# Side-chain replacements in an antibody Fv against an ATP synthase delta/epsilon domain

The binder covers a surface of β-strands and an adjoining loop, where aromatic and aliphatic side chains lie among charged ones. This surface belongs to the ATP synthase F1 complex delta/epsilon subunit N-terminal domain-containing protein from the Parcubacteria group.

Target sequence: MRLYIYKLDKTLYEGDADVVSLPAEDGEIAVLPHHAPIVTSLKKGTISVKNDSDKKVFSIESGFAEINQEQTILLVK

Starting Fv: VH: EVQLVQSGAEVKKPGSSVKVSCKASGYTYTLSLTHWVRQAPGQGLEWIGEITDSGSYTKYNQKFKDRATLTVDKSTSTAYMELSSLRSEDTAVYYCARLGLPPGKPPREVWGQGTLVTVSS VL: DIQMTQSPSSVSASVGDRVTITCKASQSIDDDLAWYQQKPGKSPKLLIYKTSGRQSGVPSRFSDSGSGTDFTLTISSLQPEDFATYFCQQKYSDPLTFGGGTKVEIK

Co-folded model of the target and the binder:
């Protein structure tokens, strides 16, 4: 899936991702390609991005996720 | 270059509502976020809330959560801020500010010219 | 809410002076701080994001320093167009609070 992770002042990630784990308000969720559309708030925690053999981790204070079939967009603080 | 043009000044009575518009023109980004900020005469700046250009996500300062409503009209690239149950303390200049987040580049933040809302009995 | 305490509230200075404005957060905000300039009758203008630096078109006489809770904006040699009110804003957590402002006036 196409993934964008933004802070207010910069882009943290732009590229493809096989799976993204998010600290959603109601608990951790895993976003895979073709995930059903969802908009959710993010709480303090860790975003984990896996693409092929690469894993990247981002610590956040809060944010939101806009997920659809074309892309996943995260704005974090 | 993005430009923001806000609706004109308004005079309102206590208890009424006001809806301020903020029309964007220029290039668009993958993600843009519109912030609303107000400034009472001779006072500092106060953040009201924020909304994505898609309208899919909003966040409010808890102080305003019960009275403020942020919306967007994607077809006209216009953001709106509505404030209800107006009081004299709501007299201020209301600003919109749009933060564009271009991949691999510094963010661009543009402010509207401000909208004076006067609440008087 | 995170309180942003700015000092001084005003400063009288002459063209060419070095001006230092401080901003203190009630808790750590990492580097998620912005500085704004506002001239009378105008909207605020973003000068600096701490994490990404000076915005395009902002003169190099504006610089910033600090991290965590204590932040400083410095104007190394004040110019006539720099007489304005300056605000800090934390971008770390909602509500995105501003400092009370520092008015830089002609001595």
């Amino acid at each position: 899936m196409r993934l964008y992770i933004y802070k207010l002042d910069k882009t943290l990630y732009e590229g493809d991702a096989d799976v993204v784990s998010l600290p959603a308000e109601d608990g951790e969720i895993a976003v895979l390609p073709h995930h059903a559309p969802i908009v959710t708030s993010l709480k303090k925690g860790t975003i984990s991005v896996k693409n092929d053999s690469d894993k990247k981790v981002f610590s956040i204070e809060s944010g939101f996720a806009e997920i659809n079939q074309e892309q996943t967009i995260l704005l974090v603080k | 270059e993005v430009q923001l043009v806000q609706s004109g000044a308004e005079v309102k009575k206590p208890g009424s509502s006001v809806k301020v518009s903020c029309k964007a023109s220029g290039y668009t980004y993958t993600l843009s976020l519109t912030h609303w900020v107000r400034q009472a005469p001779g006072q500092g700046l106060e953040w009201i809330g924020e909304i994505t250009d898609s309208g899919s996500y909003t966040k409010y300062n808890q102080k305003f959560k019960d009275r403020a409503t942020l919306t967007v009209d994607k077809s006209t690239s216009t953001a709106y801020m509505e404030l209800s149950s107006l009081r004299s303390e709501d007299t201020a200049v209301y600003y919109c500010a749009r933060l564009g987040l271009p991949p691999g580049k510094p963010p661009r933040e543009v402010w509207g010219q401000g909208t004076l809302v006067t609440v008087s009995s | 809410d995170i309180q942003m305490t700015q000092s001084p509230s005003s400063v009288s200075a002459s063209v060419g002076d070095r001006v230092t404005i401080t901003c203190k957060a009630s808790q750590s905000i990492d580097d998620d701080l912005a500085w704004y300039q506002q001239k009378p009758g105008k909207s605020p203008k973003l000068l600096i994001y701490k994490t990404s630096g000076r915005q395009s078109g902002v003169p190099s006489r504006f610089s910033d320093s600090g991290s965590g809770t204590d932040f400083t904006l410095t104007i190394s040699s004040l110019q006539p167009e720099d007489f304005a009110t300056y605000f800090c804003q934390q971008k770390y957590s909602d509500p995105l609070t501003f400092g009370g402002g520092t008015k830089v006036e002609i001595k």

Binder residues are marked HC (heavy chain) or LC (light chain) and numbered sequentially along each chain; unmarked residues are the target's. Each variant is built on and compared with the best design so far, called the template. All structures and binding effects come from computation rather than experiment.

## LC Thr51→Tyr

The verdict on LC Thr51→Tyr is neutral for predicted binding. In CDR-L2, threonine hydrogen-bonds to target Asp9, whereas tyrosine lies against Lys10 and bonds to the Thr11 backbone. The pose shifts and other contacts are exchanged, so gains may offset losses. The template is unchanged.

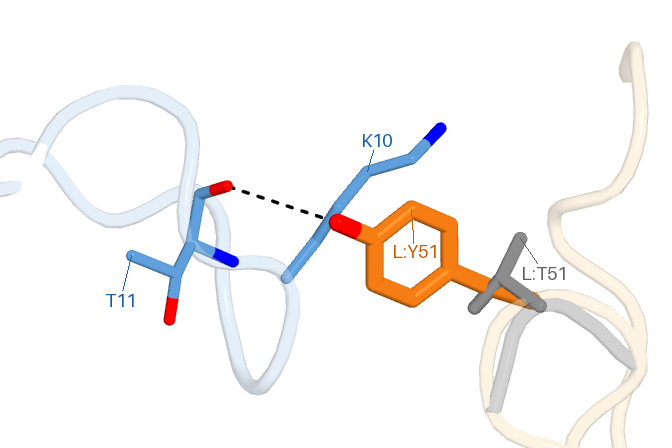
LC Thr51→Tyr by target Lys10 and Thr11, with the old binder laid onto the new pose (old side chain gray, new orange, target residues blue). Throughout, dashed lines are the polar contacts of just the one model drawn; a bond that most other predictions lack is treated as absent in the text.

## HC Ser54→Val and LC Thr51→Ser

With HC Ser54→Val and LC Thr51→Ser, predicted binding suffers. The original hydroxyls hydrogen-bond to target Glu66 and Asp9, respectively. Valine removes the first, in CDR-H2, while serine keeps the second. No reliable pose emerges, and the two effects cannot be separated.

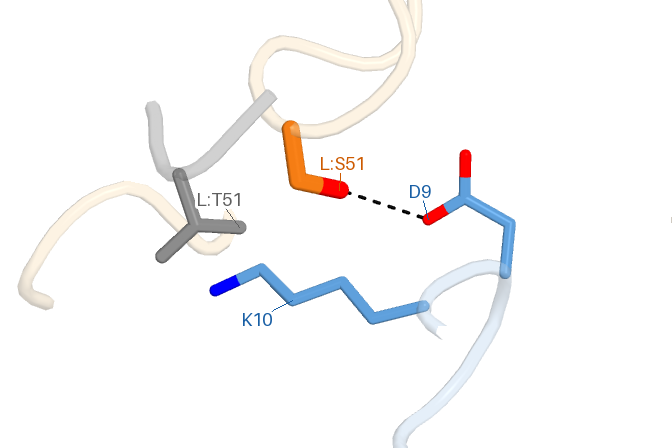
LC Thr51→Ser with target Asp9 and Lys10.

## HC Glu50→Asp and LC Asp32→Glu

Following HC Glu50→Asp and LC Asp32→Glu, computed affinity decreases. In the template, these CDR-H2 and CDR-L1 acids form salt bridges with target Lys77 and Lys7, respectively. Both replacements preserve charge, which suggests that reach matters, although the variant's contacts are uncertain.

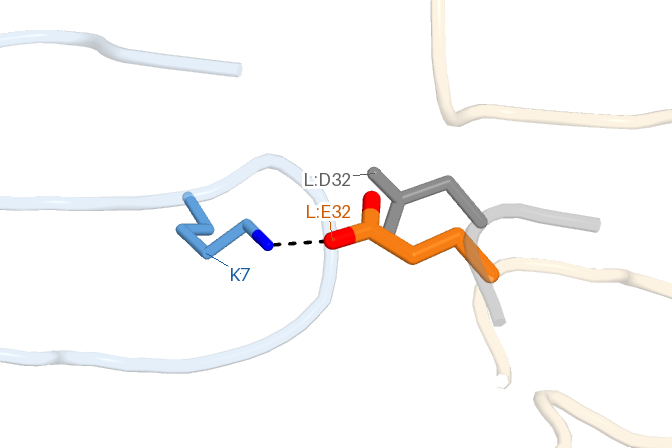
LC Asp32→Glu with target Lys7.

## LC Tyr49→Pro and LC Thr51→Asp

For LC Tyr49→Pro with LC Thr51→Asp, the computed verdict is neutral. Proline keeps the framework contact with target Asp9, while aspartate trades the hydrogen bond to Asp9 for packing against Lys10. New salt bridges, LC Asp31 to Lys10 and LC Lys91 to Asp9, may balance lost HC contacts with Tyr4 and Tyr6. Neither replacement is kept.

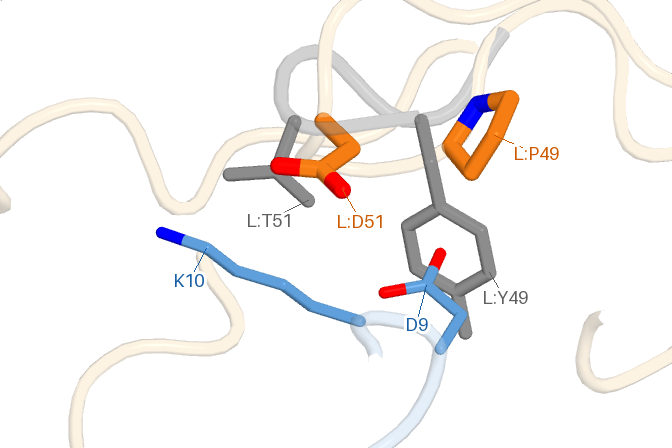
LC Tyr49→Pro and LC Thr51→Asp by target Asp9 and Lys10, with the old binder laid onto the new pose.

## HC Pro102→Gly and LC Tyr49→Met

With HC Pro102→Gly and LC Tyr49→Met, modelled binding improves. The CDR-H3 position only grazes the target, at Thr11 before and Tyr6 after, and methionine retains tyrosine's contact with Asp9. HC His35 now meets Leu8, and LC Thr51 bonds to the Asp9 backbone. Added flexibility at either site may help the binder settle around this target loop. Both replacements enter the template.

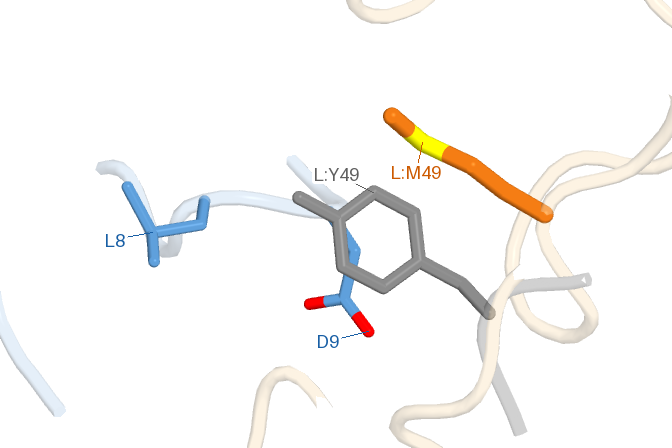
LC Tyr49→Met with target Leu8 and Asp9.

## LC Asp94→Glu and LC Leu96→Tyr

After LC Asp94→Glu and LC Leu96→Tyr, predicted affinity falls sharply. In the template's CDR-L3, the aspartate pairs with target Lys77 and the leucine rests against Leu8. Larger side chains could disturb either contact, but the variant cannot be placed with confidence.

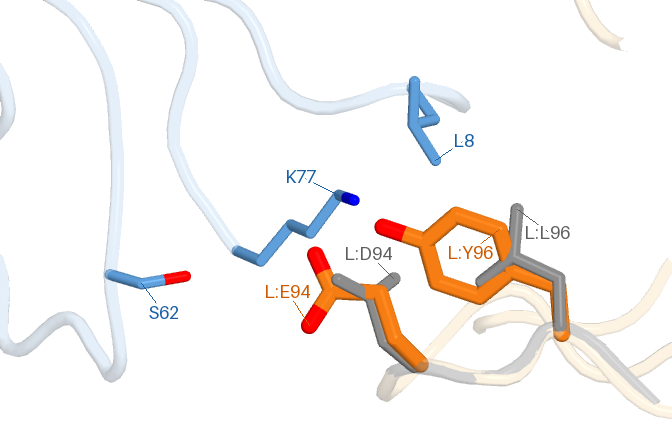
LC Asp94→Glu and LC Leu96→Tyr, laid onto the earlier design's pose, with target Leu8, Ser62 and Lys77.

## LC Asp31→Tyr

The verdict on LC Asp31→Tyr is a predicted loss. This CDR-L1 aspartate makes only marginal contact with target Asp9, and the variant has no dependable pose. The contacts explain little, though removing a negative charge within reach of Lys10 may contribute.

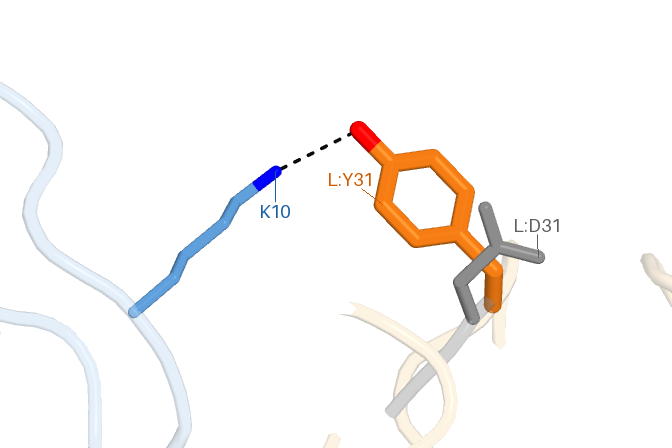
LC Asp31→Tyr with target Lys10.

## HC Ser56→Tyr

With HC Ser56→Tyr, computed binding is essentially unaffected. Serine in CDR-H2 touches target Val39, and tyrosine extends that contact to Phe64. The added aromatic packing brings no evident benefit, so serine stays.

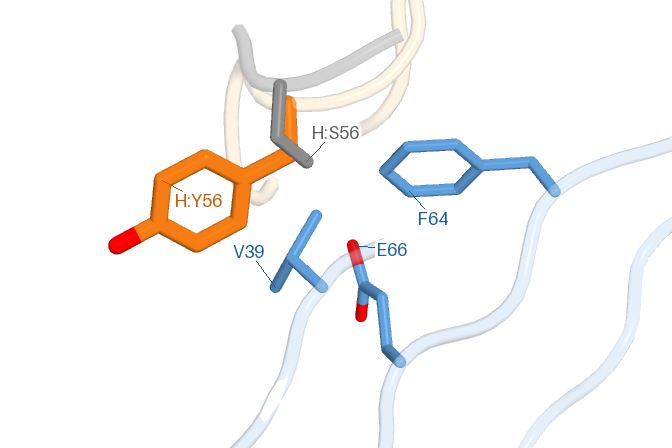
HC Ser56→Tyr with target Val39, Phe64 and Glu66.

## HC His35→Leu and LC Thr51→Ser

Following HC His35→Leu and LC Thr51→Ser, predicted affinity increases greatly. Histidine in CDR-H1 touches target Leu8, whereas leucine has no persistent target contact. Serine keeps threonine's bond to the Asp9 backbone and its contact with Lys10, and adds a hydrogen bond to the Asp9 side chain. LC Asp32 also gains a salt bridge with Lys10.

The smaller serine may fit the loop more closely, and leucine may improve packing within the Fv, but neither effect is isolated. Both are carried forward.

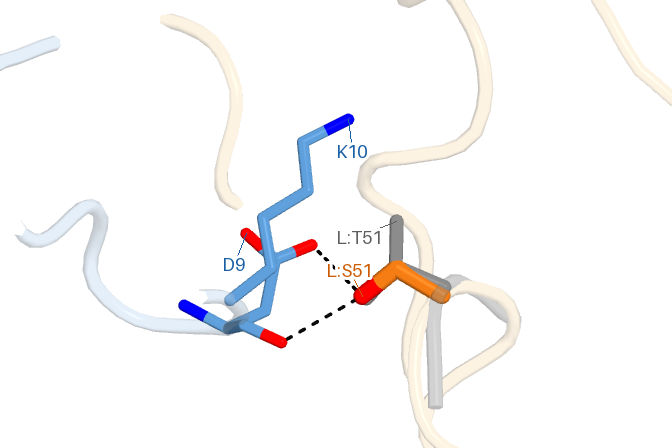
LC Thr51→Ser with target Asp9 and Lys10.

## LC Asp32→Glu

For LC Asp32→Glu alone, the predicted verdict is neutral, and aspartate stays. Glutamate keeps the salt bridge with target Lys7 and remains near the like-charged Asp9, but touches Lys10 without pairing with it. This tolerance points to HC Glu50→Asp as the likelier cause of the earlier paired loss, although the template has since changed.

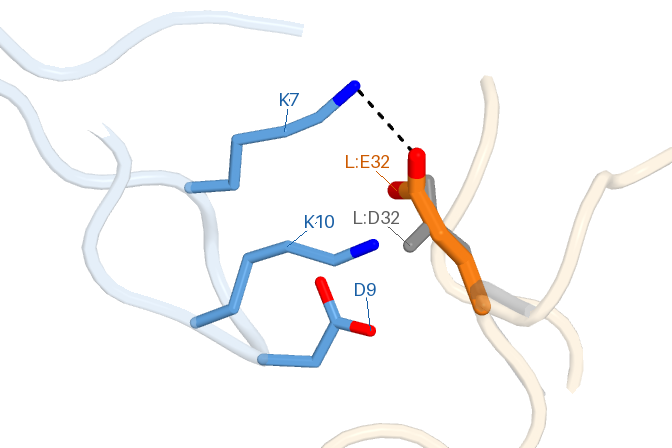
LC Asp32→Glu with target Lys7, Asp9 and Lys10.

## HC Leu101→Ile and LC Leu96→Phe

With HC Leu101→Ile and LC Leu96→Phe, modelled binding suffers badly. The CDR-H3 leucine lies against target Tyr6 and the CDR-L3 leucine against Leu8; the variant yields no trustworthy pose. Both replacements remain hydrophobic, so shape probably matters at one or both sites.

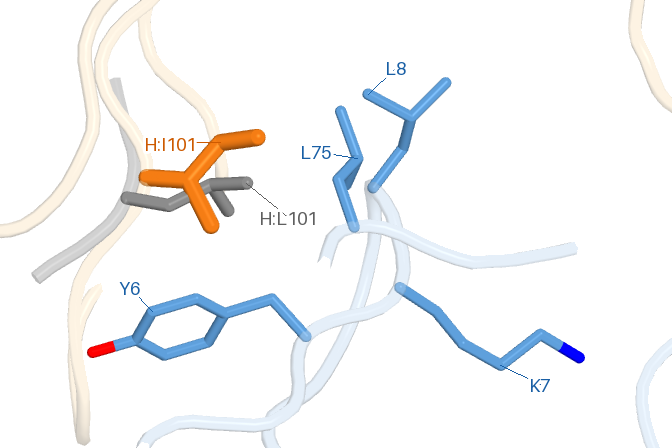
HC Leu101→Ile with target Tyr6, Lys7, Leu8 and Leu75.

## LC Ser51→Thr and LC Leu96→Trp

After LC Ser51→Thr and LC Leu96→Trp, computed affinity drops steeply. Threonine may disturb serine's two hydrogen bonds with target Asp9, and the bulky indole may crowd Leu8, where leucine fits. Without a reliable pose, both explanations remain tentative.

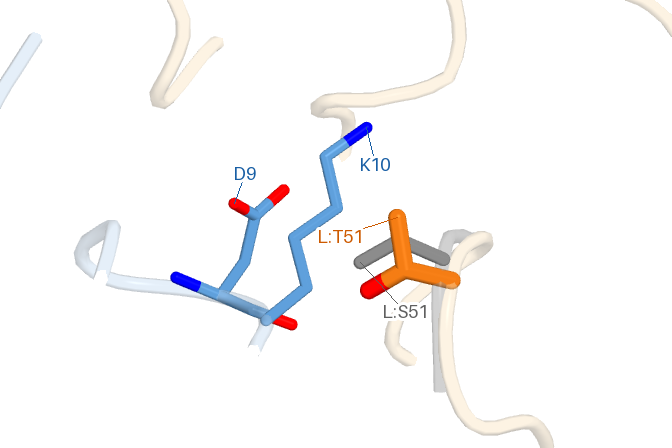
LC Ser51→Thr, laid onto the earlier design's pose, with target Asp9 and Lys10.

## LC Met49→Tyr and LC Lys91→Tyr

The verdict on LC Met49→Tyr with LC Lys91→Tyr is a large predicted loss. The framework position still touches target Asp9, and the CDR-L3 tyrosine keeps lysine's contact with Leu8 while adding a hydrogen bond to Asp9. However, LC Ser51 loses its bond to the Asp9 backbone, and LC Asp32 its salt bridge with Lys10. The added bulk may displace interactions worth more than the new bond.

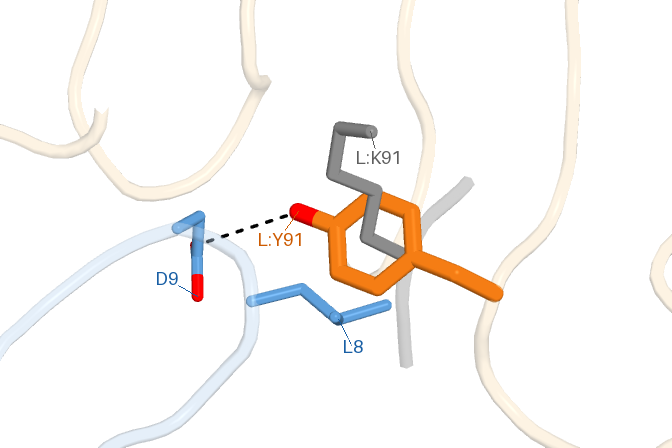
LC Lys91→Tyr with target Leu8 and Asp9.

## HC Leu31→Ile and LC Ser51→Tyr

With HC Leu31→Ile and LC Ser51→Tyr, predicted binding weakens. Isoleucine preserves the CDR-H1 contacts with target Tyr6 and Leu75. Tyrosine still touches Lys10 but forfeits both hydrogen bonds to Asp9, a plausible cause that this pairing does not isolate.

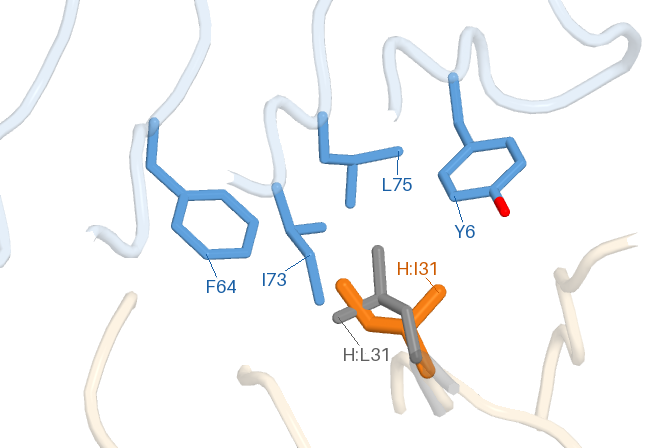
HC Leu31→Ile with target Tyr6, Phe64, Ile73 and Leu75.

## HC Thr30→Met

Following HC Thr30→Met, computed affinity increases. Threonine in CDR-H1 contacts target Ile73, while methionine reaches both Ile73 and Tyr4. Its longer, flexible, nonpolar side chain probably covers this hydrophobic strand surface better. The replacement joins the template.

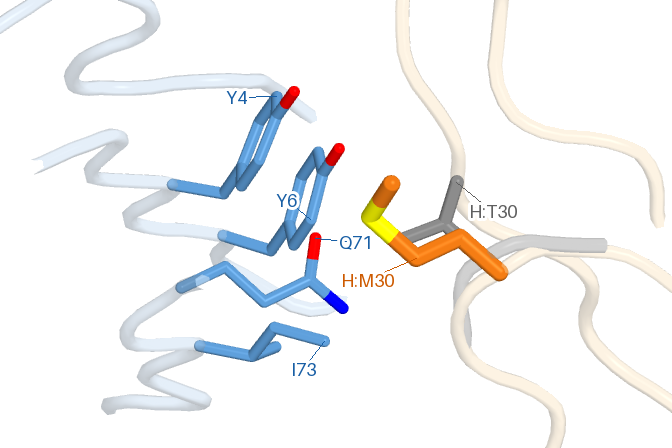
HC Thr30→Met with target Tyr4, Tyr6, Gln71 and Ile73.

## HC Gly102→Trp

For HC Gly102→Trp, the verdict is a computed loss. Like glycine, tryptophan only brushes target Tyr6. Elsewhere, HC Gly104 gains a backbone hydrogen bond to Glu14 and LC Ser93 meets Glu61, while HC Tyr57 leaves Leu75. These mixed changes do not clearly explain the result.

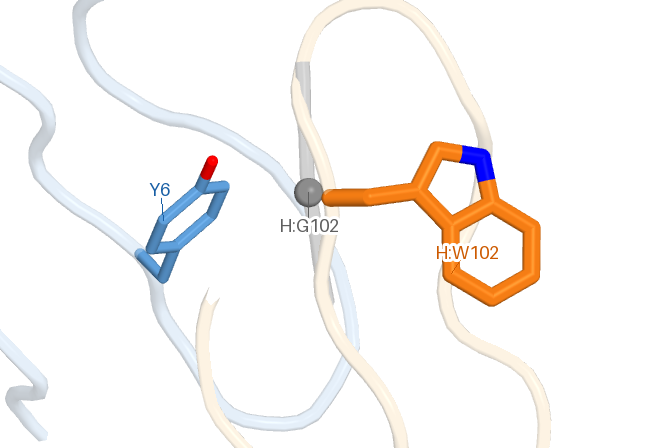
HC Gly102→Trp with target Tyr6.

## LC Leu96→Ile

With LC Leu96→Ile, modelled binding suffers. Leucine packs against target Leu8, which isoleucine scarcely reaches. The two are equal in size, so moving the branch toward the backbone appears enough to loosen this contact.

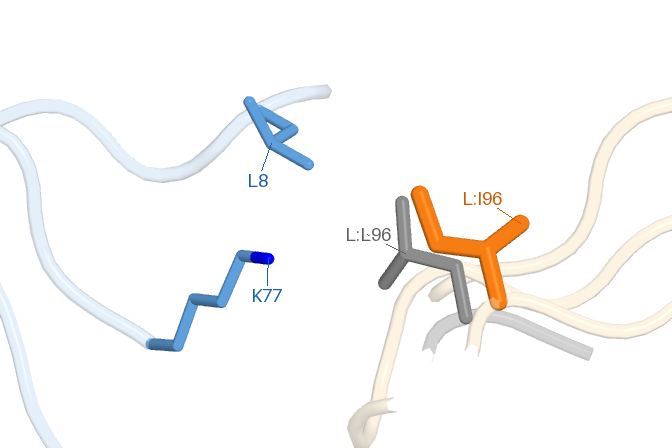
LC Leu96→Ile with target Leu8 and Lys77.

## HC Met30→Ile and LC Leu96→Arg

After HC Met30→Ile and LC Leu96→Arg, predicted affinity decreases sharply. Isoleucine retains the contacts with target Tyr4 and Ile73. Arginine still touches Leu8 but brings positive charge close to Lys77, whose salt bridge with HC Glu50 disappears. Repulsion is a likely contributor, though a cost from isoleucine cannot be excluded.

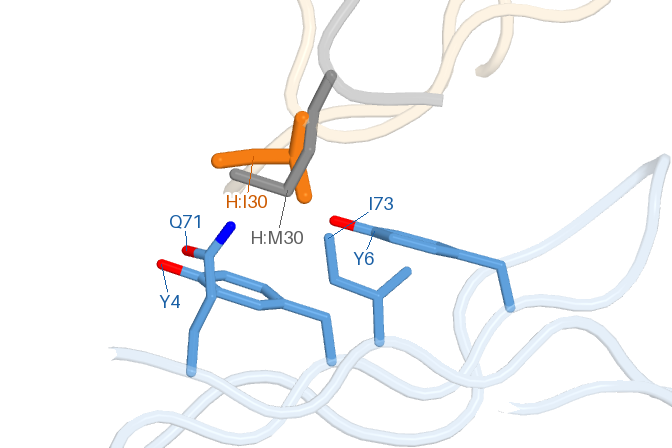
HC Met30→Ile with target Tyr4, Tyr6, Gln71 and Ile73.

## The resulting design

The best design carries HC Thr30→Met, HC His35→Leu, HC Pro102→Gly, LC Tyr49→Met and LC Thr51→Ser. It is predicted to bind far better than the start, and its interface is modelled with confidence.

Final Fv: VH: EVQLVQSGAEVKKPGSSVKVSCKASGYTYMLSLTLWVRQAPGQGLEWIGEITDSGSYTKYNQKFKDRATLTVDKSTSTAYMELSSLRSEDTAVYYCARLGLGPGKPPREVWGQGTLVTVSS VL: DIQMTQSPSSVSASVGDRVTITCKASQSIDDDLAWYQQKPGKSPKLLIMKSSGRQSGVPSRFSDSGSGTDFTLTISSLQPEDFATYFCQQKYSDPLTFGGGTKVEIK

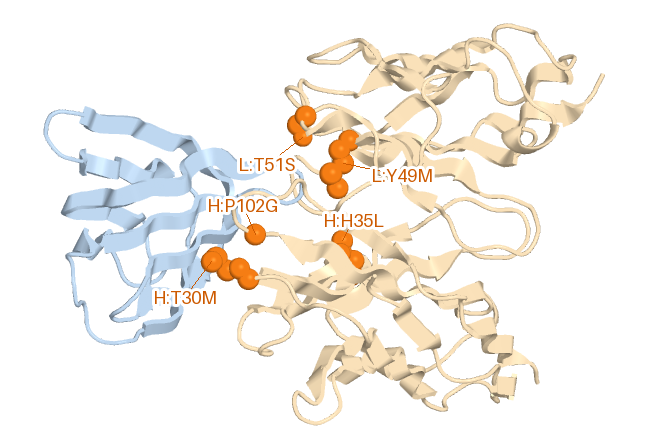
The whole final complex, with the target pale blue, the binder pale orange and side chains that differ from the start as orange spheres.

## What the target wants from a binder

On the strands, the predictions favor nonpolar coverage: HC Met30 on target Tyr4 and Ile73, HC Leu31 and HC Leu33 on Leu75, HC Tyr57 on Phe64 and Leu75, and HC Leu101 on Tyr6. Target Leu8 in the loop is met by HC Leu99, LC Lys91 and LC Leu96, the last preferred even over isoleucine.

Around the charged residues, they favor a small hydroxyl at LC position 51 that bonds to both the backbone and side chain of target Asp9. Acids face the lysines, with LC Asp31 at Lys10, LC Asp32 at Lys7 and Lys10, and HC Glu50 and LC Asp94 at Lys77. Support for LC Ser51 with HC Leu35, and for LC Met49 with HC Gly102, comes only in pairs.

The predictions disfavor tyrosine at LC position 31 and tryptophan at HC position 102. Paired replacements also argue against aromatics or arginine at LC position 96, a shorter acid at HC position 50, and added bulk that disrupts the polar contacts around target Asp9 and Lys10.